Mutating a nanobody against a bacterial protein

The target is a bacterial endonuclease/exonuclease/phosphatase domain-containing protein.

Target sequence: MTHAEKKPVIFCGDLNVAHEEIDLARPKGNRMNPGFSDEERASFSKLLGSGFTDTFRHFHPHEPGHYSWWSYRAGARANNVGWRIDYFGVSERFHSNLKSAHILPHVHGSDHCPVELNLA

Starting nanobody, numbered sequentially along the chain: QVQLQESGGGLVQAGGSLRLSCAASGRTFEFYNIGWFRQAPGKEREFVATVRWNSGFTVYADFVKGRFTLSRDNAKNMVYLQMNSLKPEDTAVYYCGALRVYGPPSDLRSVDYWGQGTQVTVSS

Predicted structure:
Amino acid sequence: MTHAEKKPVIFCGDLNVAHEEIDLARPKGNRMNPGFSDEERASFSKLLGSGFTDTFRHFHPHEPGHYSWWSYRAGARANNVGWRIDYFGVSERFHSNLKSAHILPHVHGSDHCPVELNLA
Amino acid sequence: QVQLQESGGGLVQAGGSLRLSCAASGRTFEFYNIGWFRQAPGKEREFVATVRWNSGFTVYADFVKGRFTLSRDNAKNMVYLQMNSLKPEDTAVYYCGALRVYGPPSDLRSVDYWGQGTQVTVSS
């Protein structure tokens, strides 16, 4: 890999993991469940530590209640009992190109909602 | 358990240099940013520089770019801040801090571990 030809890497979509307790509504009750296991969370932390930024948390590091998925069970979406499992991850060297990131919970069409990243 | 121990602070004339050291112990930091924050008298603590432990990616505050250089020694669990061309406005207590790779690498609210601080005084 040549130094002059490095390009940013972006990954996006459903990673089926809520990274930290702030990333789901019911963290204590889901500690043993798929999508919030210690192993999955550690693997995601390793991915970020290897050189990626979780872009939503870059702009919204302390804002709870932002989720991208809700069970179809009665009232989950209406009561915002959800999980943040859809991400845009961007190479850390692309840091200066990040403009904003959002979750669009009012956009319907599935049990997920869209996530959005704006670059310069 | 987890300890961050700063050293290398002191009194220096404007234009001079100091090298701060932070010894980290008590865990592995592979999922962390580690670096330096400072607090001048009467002011809020502010970000100076951090390095992502695994990748070596470094972020600097705008006010210190070109004058300060952050480096790390993974084998010794050490982080160093080389401070050159010091100005009186650099006078502060400098804290080593460690925060998870989760949000912005400069985010004080995400710092899990703080050192006790080392005083840097730059005389005019």

All structures and binding outcomes here are computer predictions, not measurements.

What does P105→G do to the starting design, our reference? This proline in the binder's CDR3 loop only grazes target H95.

Prediction: The variant comes out far behind, with no reliable placement on the target. So faint a contact hardly explains that; glycine may loosen a loop that proline holds in shape.

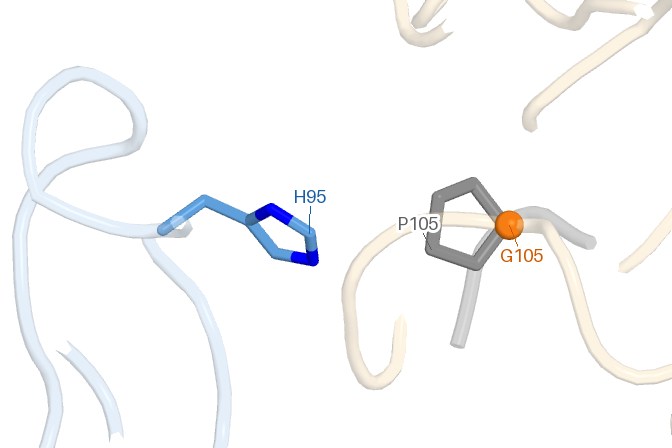
P105→G near target H95, with the old side chain in gray, the new one in orange and target residues in blue. Here and below, any dashes link polar atoms that lie close in one sampled model; the description keeps to bonds found in a majority of the models.

How about S55→R + F57→R in CDR2? Binder S55 hydrogen-bonds to target E92, and binder F57 rests against target E92, R93 and H95.

Prediction: This pair falls well behind and finds no convincing fit. Arginines might seem to suit a glutamate, but two long, charged chains may crowd the site or repel target R93.

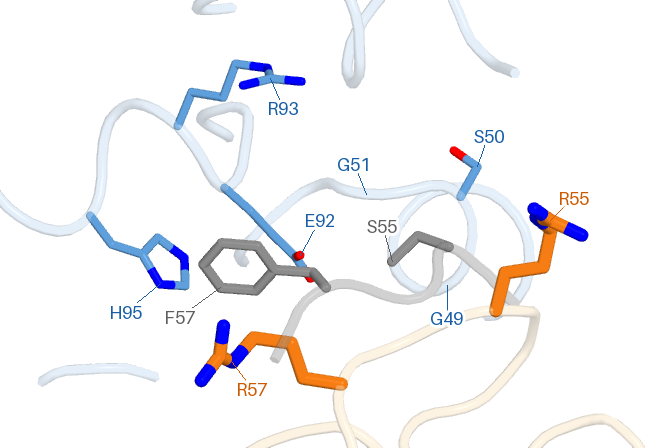
S55→R + F57→R with target E92, R93 and H95.

What follows from R52→S + V101→A + R109→S? Binder R52, in CDR2, forms a salt bridge with target E92, touches G49 and hydrogen-bonds to the target backbone at L48 and F52. In CDR3, V101 lies against target L48 and G49, and R109 against target H62.

Prediction: The reference stays far ahead, and the variant cannot be placed with confidence. All three side chains shrink, so lost contact surface is a plausible cause.

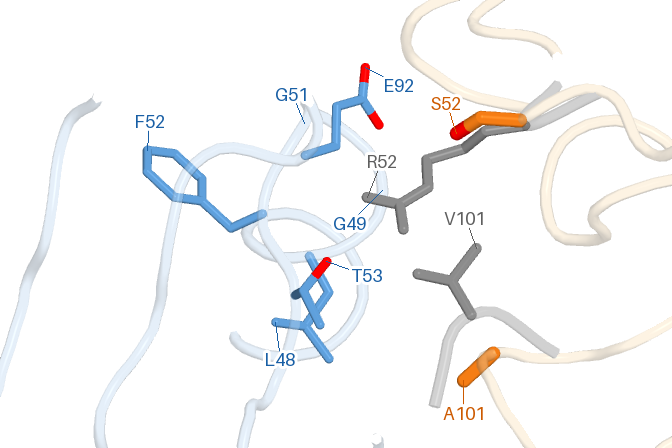
R52→S + V101→A laid onto the earlier pose, near target L48, G49 and E92.

Where does R52→I + Y102→Q land? Besides the arginine paired with target E92, it replaces a CDR3 tyrosine that touches target H19, E20, I22 and R57 and hydrogen-bonds to target D23 and R57.

Prediction: It lands far behind, without a dependable structure for the complex. Isoleucine cannot make arginine's polar contacts, though this step cannot separate the two mutations.

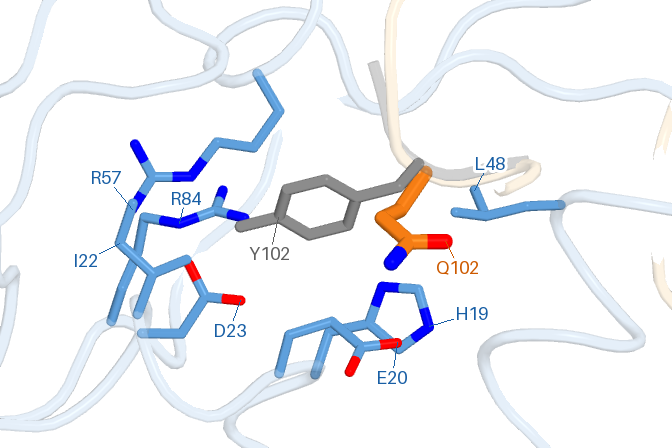
Y102→Q laid onto the earlier pose, among target H19, E20, D23 and R57.

And R52→N alone? Again the mutation replaces the arginine that reaches target E92, G49 and the backbone of L48 and F52.

Prediction: This one comes out ahead and becomes the reference. Binder N52 touches and hydrogen-bonds to target E92, suggesting that a short polar side chain serves without a salt bridge. Elsewhere, binder V59 gains contact with target H95, while binder Y102 loses target I22.

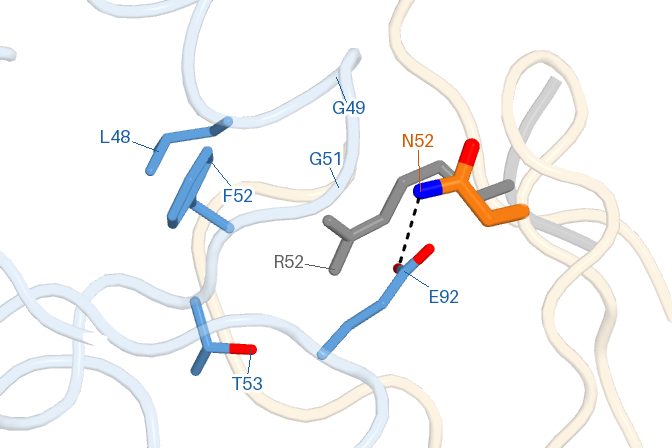
R52→N beside target L48, G49, F52 and E92.

With N52 in place, what comes of F31→L + N54→D + P104→S? F31, in CDR1, lies on target helix residues S45 and K46. N54, in CDR2, meets target G49, and P104, in CDR3, sits against target H58 and P61.

Prediction: The design drops a long way behind, its position on the target uncertain. Losing two rings may cost packing, and aspartate adds negative charge to the loop facing target E92.

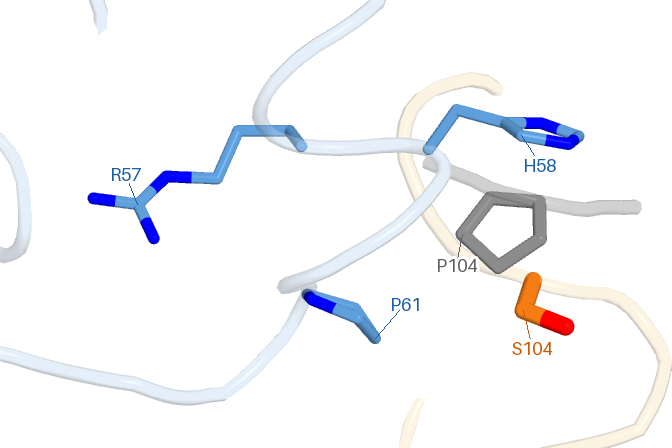
P104→S laid onto the earlier pose, by target R57, H58 and P61.

What about Y102→Q by itself? In the current reference, this tyrosine contacts target H19, E20 and S45, with a hydrogen bond to S45.

Prediction: It trails by a wide margin, and no trustworthy pose emerges. With these neighbours in the loop, glutamine apparently cannot replace what the larger aromatic side chain supplies.

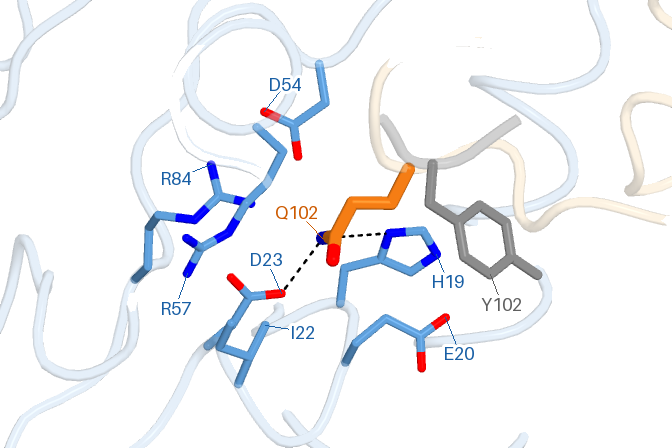
Y102→Q among target H19, E20, D23 and R57.

How does N52→D + Y102→D + G103→K fare? Binder N52 hydrogen-bonds to target E92, binder Y102 lies against target H19, E20 and S45, and its CDR3 neighbour G103 just brushes target R57.

Prediction: It comes out far behind, with no settled arrangement. Charge repulsion is a reasonable guess, since each aspartate would face a target glutamate and the lysine a target arginine.

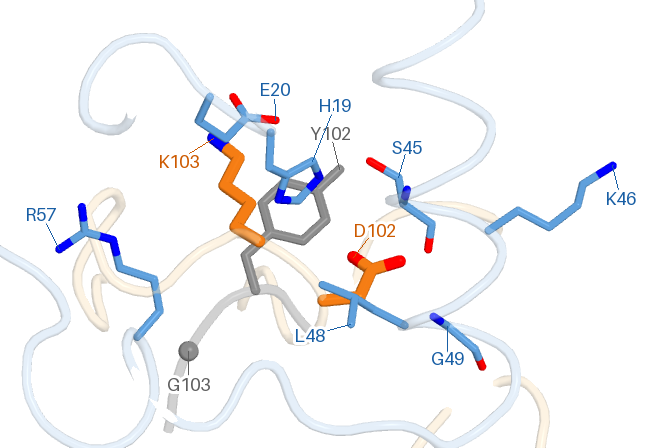
Y102→D + G103→K laid onto the earlier pose, near target H19, E20, S45 and R57.

What should we expect of S55→R + V59→Y + P105→H? Binder S55 hydrogen-bonds to target E92, while V59 in CDR2 and P105 in CDR3 both lean on target H95.

Prediction: The reference keeps a large lead, and the variant's fit is unresolved. Every replacement is bulkier, so crowding around target E92 and H95 may be responsible.

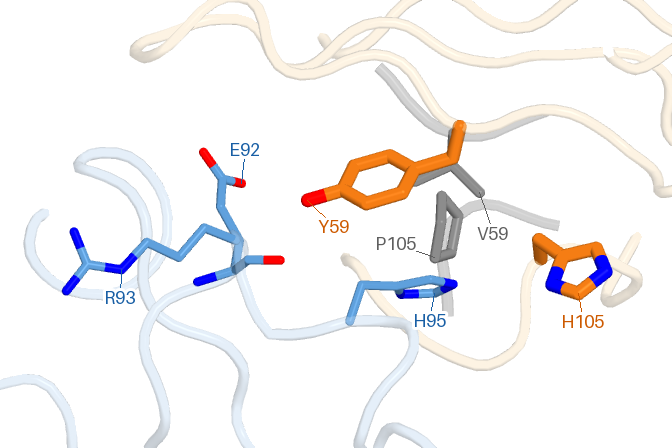
V59→Y + P105→H laid onto the earlier pose, beside target E92, R93 and H95.

Which way does V59→L + Y102→L + G103→S go? Binder V59 touches target H95, binder Y102 meets target H19, E20 and S45, and binder G103 skims target R57.

Prediction: It falls far behind and yields no credible complex. Leucine cannot keep tyrosine's hydrogen bond to target S45, and serine may restrict a bend that glycine allows, but neither effect is isolated.

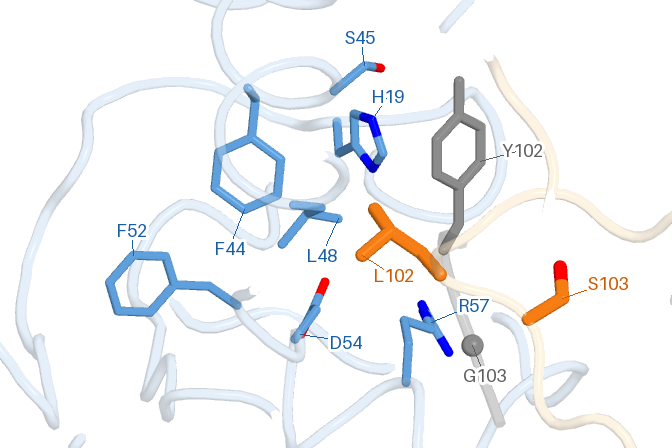
Y102→L + G103→S laid onto the earlier pose, near target H19, S45, L48 and R57.

What happens with F31→Q + F57→Y + Y102→S? These binder rings cover separate target patches: F31 covers S45 and K46, F57 covers E92, R93 and H95, and Y102 covers H19, E20 and S45.

Prediction: The variant ends up well behind, with no clear way of sitting on the target. Exchanging two aromatic rings for smaller polar groups probably removes useful packing.

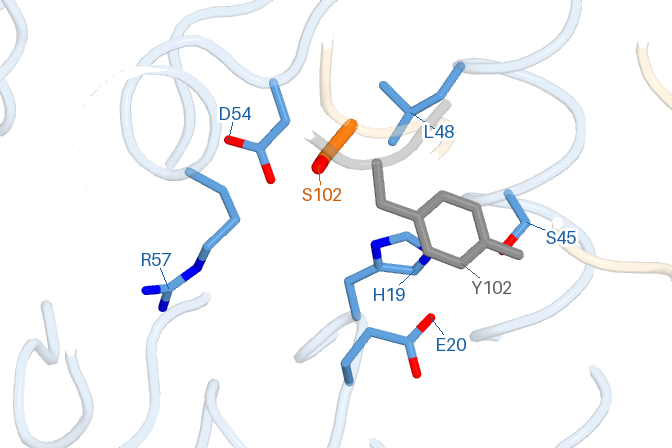
Y102→S with target H19, E20, S45 and R57.

What does V101→I + Y102→Q + R109→G do in CDR3? Binder V101 touches target L48, binder Y102 contacts target H19, E20 and S45, and binder R109 rests on target H62.

Prediction: The combination comes out ahead, and all three mutations enter the reference. Binder I101 spans target S45, L48 and G49. Binder Q102 hydrogen-bonds to target H19 and D23 and lies against H19, E20 and R57, while binder G109 scarcely reaches target H62. Binder N52 gains contact with target G49, but binder V59 leaves target H95 and binder R100 loses its salt bridge to target E20.

Y102→Q alone falls far behind the same reference, so its effect depends on its companions. Perhaps the larger isoleucine takes over the helix surface at target S45, leaving glutamine to serve the polar patch, though a freer loop at binder G109 could also matter.

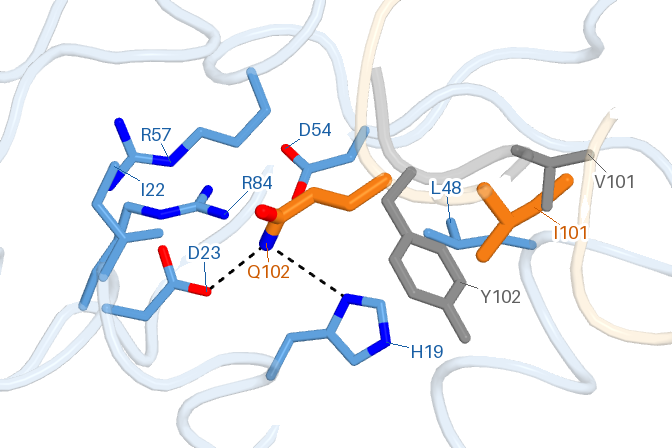
V101→I + Y102→Q among target H19, D23, L48 and R57.

From this reference, where does F31→T + N54→H + I101→L lead? All three face one target helix: binder F31 at its A42, S45 and K46, binder N54 at its G49, and binder I101 at its S45, L48 and G49.

Prediction: The design slips far behind and has no reliable pose. Threonine offers less surface than phenylalanine, and leucine branches differently from isoleucine, so the match to the helix may suffer.

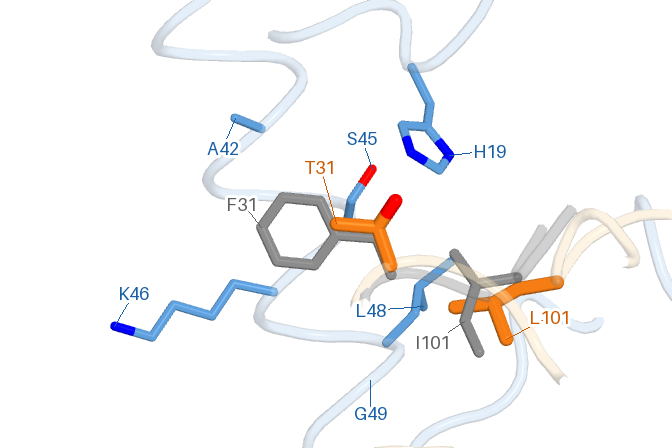
F31→T + I101→L laid onto the earlier pose, along target A42, S45, K46, L48 and G49.

How about N54→G + L108→I? Binder N54 touches target G49, whereas L108 in CDR3 makes no lasting contact with the target.

Prediction: The pair moves ahead and is carried forward as the reference. Binder G54 only grazes target G49, and binder I108 likewise has no steady partner. A hydrogen bond from binder N52 shifts along the target backbone from G49 to L48. Glycine may let CDR2 settle more comfortably, but an indirect contribution from I108 cannot be excluded.

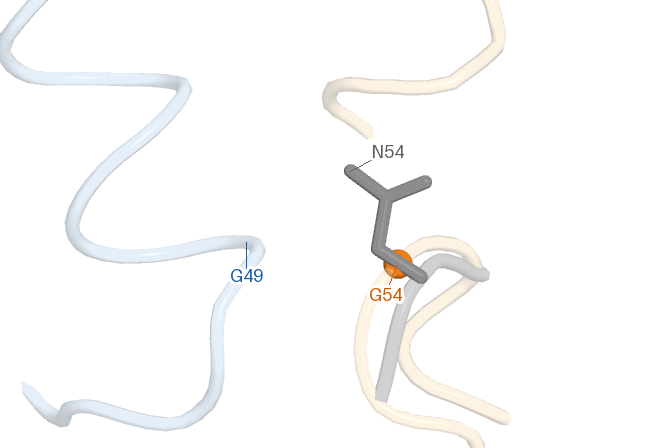
N54→G next to target G49.

What is the effect of R100→L + I101→A? Binder R100 now makes only a glancing contact with target H62, while binder I101 covers target S45, L48 and G49.

Prediction: This variant comes out far behind, with no convincing placement. Alanine is probably too small to cover the helix, although removing the arginine's charge may count too.

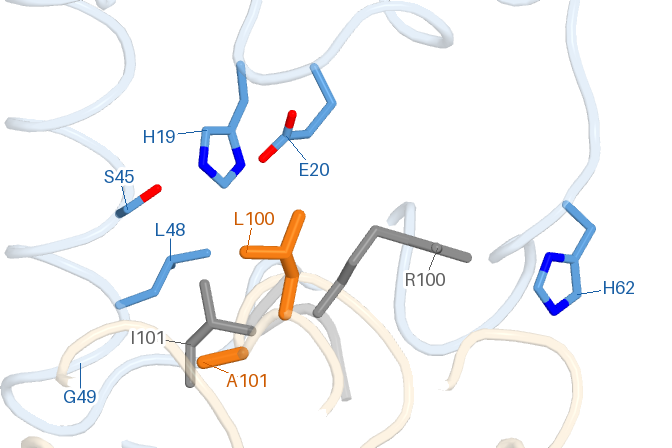
R100→L + I101→A laid onto the earlier pose, near target S45, L48, G49 and H62.

And F31→Y + F57→R + Q102→Y? Binder F31 lies on target A42, S45 and K46, and binder F57 on target E92, R93 and H95. Binder Q102 hydrogen-bonds to target H19 and D23.

Prediction: The reference remains far ahead, and the variant finds no dependable fit. Tyrosine at binder position 102 is tolerated in earlier references, so suspicion falls partly on an arginine facing target R93, but any of the three mutations could contribute.

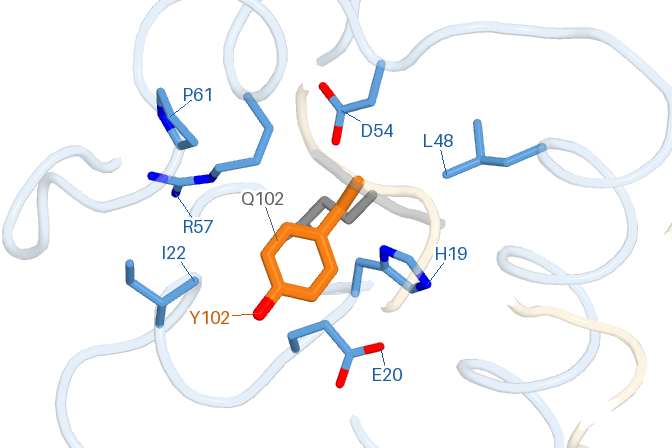
Q102→Y among target H19, E20, I22 and R57.

The best design overall carries R52→N + N54→G + V101→I + Y102→Q + L108→I + R109→G. It comes out far ahead of the start in the prediction, with a confidently modelled interface.

Final sequence: QVQLQESGGGLVQAGGSLRLSCAASGRTFEFYNIGWFRQAPGKEREFVATVNWGSGFTVYADFVKGRFTLSRDNAKNMVYLQMNSLKPEDTAVYYCGALRIQGPPSDIGSVDYWGQGTQVTVSS

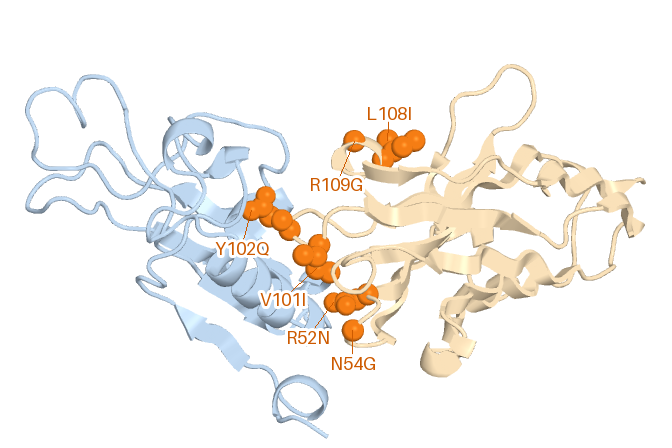
The whole final complex, with the target in pale blue, the binder in pale orange and side chains that differ from the start as orange spheres.

So what does this target want from a binder? Along the target helix from A42 to G49, the predictions favor hydrophobic cover, supplied by binder F31 and I101. Around target E92 they favor compact, neutral hydrogen-bonding residues: binder N52 and S55 both engage that glutamate and also bond to the target backbone, at L48 and G49 respectively. Beside them, the ring of binder F57 covers target E92, R93 and H95.

At target H19 and D23, the favored partner is the amide of binder Q102, which comes out ahead only alongside I101 and G109. Binder P104 against target H58 and P61, and binder D107 hydrogen-bonded to target H62, complete the interface. Of the retained mutations, only R52→N shows a predicted gain on its own.

The predictions argue against glycine at binder position 105 and against introducing Q102 alone. Less directly, since these mutations come in groups, they disfavor arginine at binder positions 55 and 57, aspartates facing the target's glutamates, alanine at 101 and replacement of F31.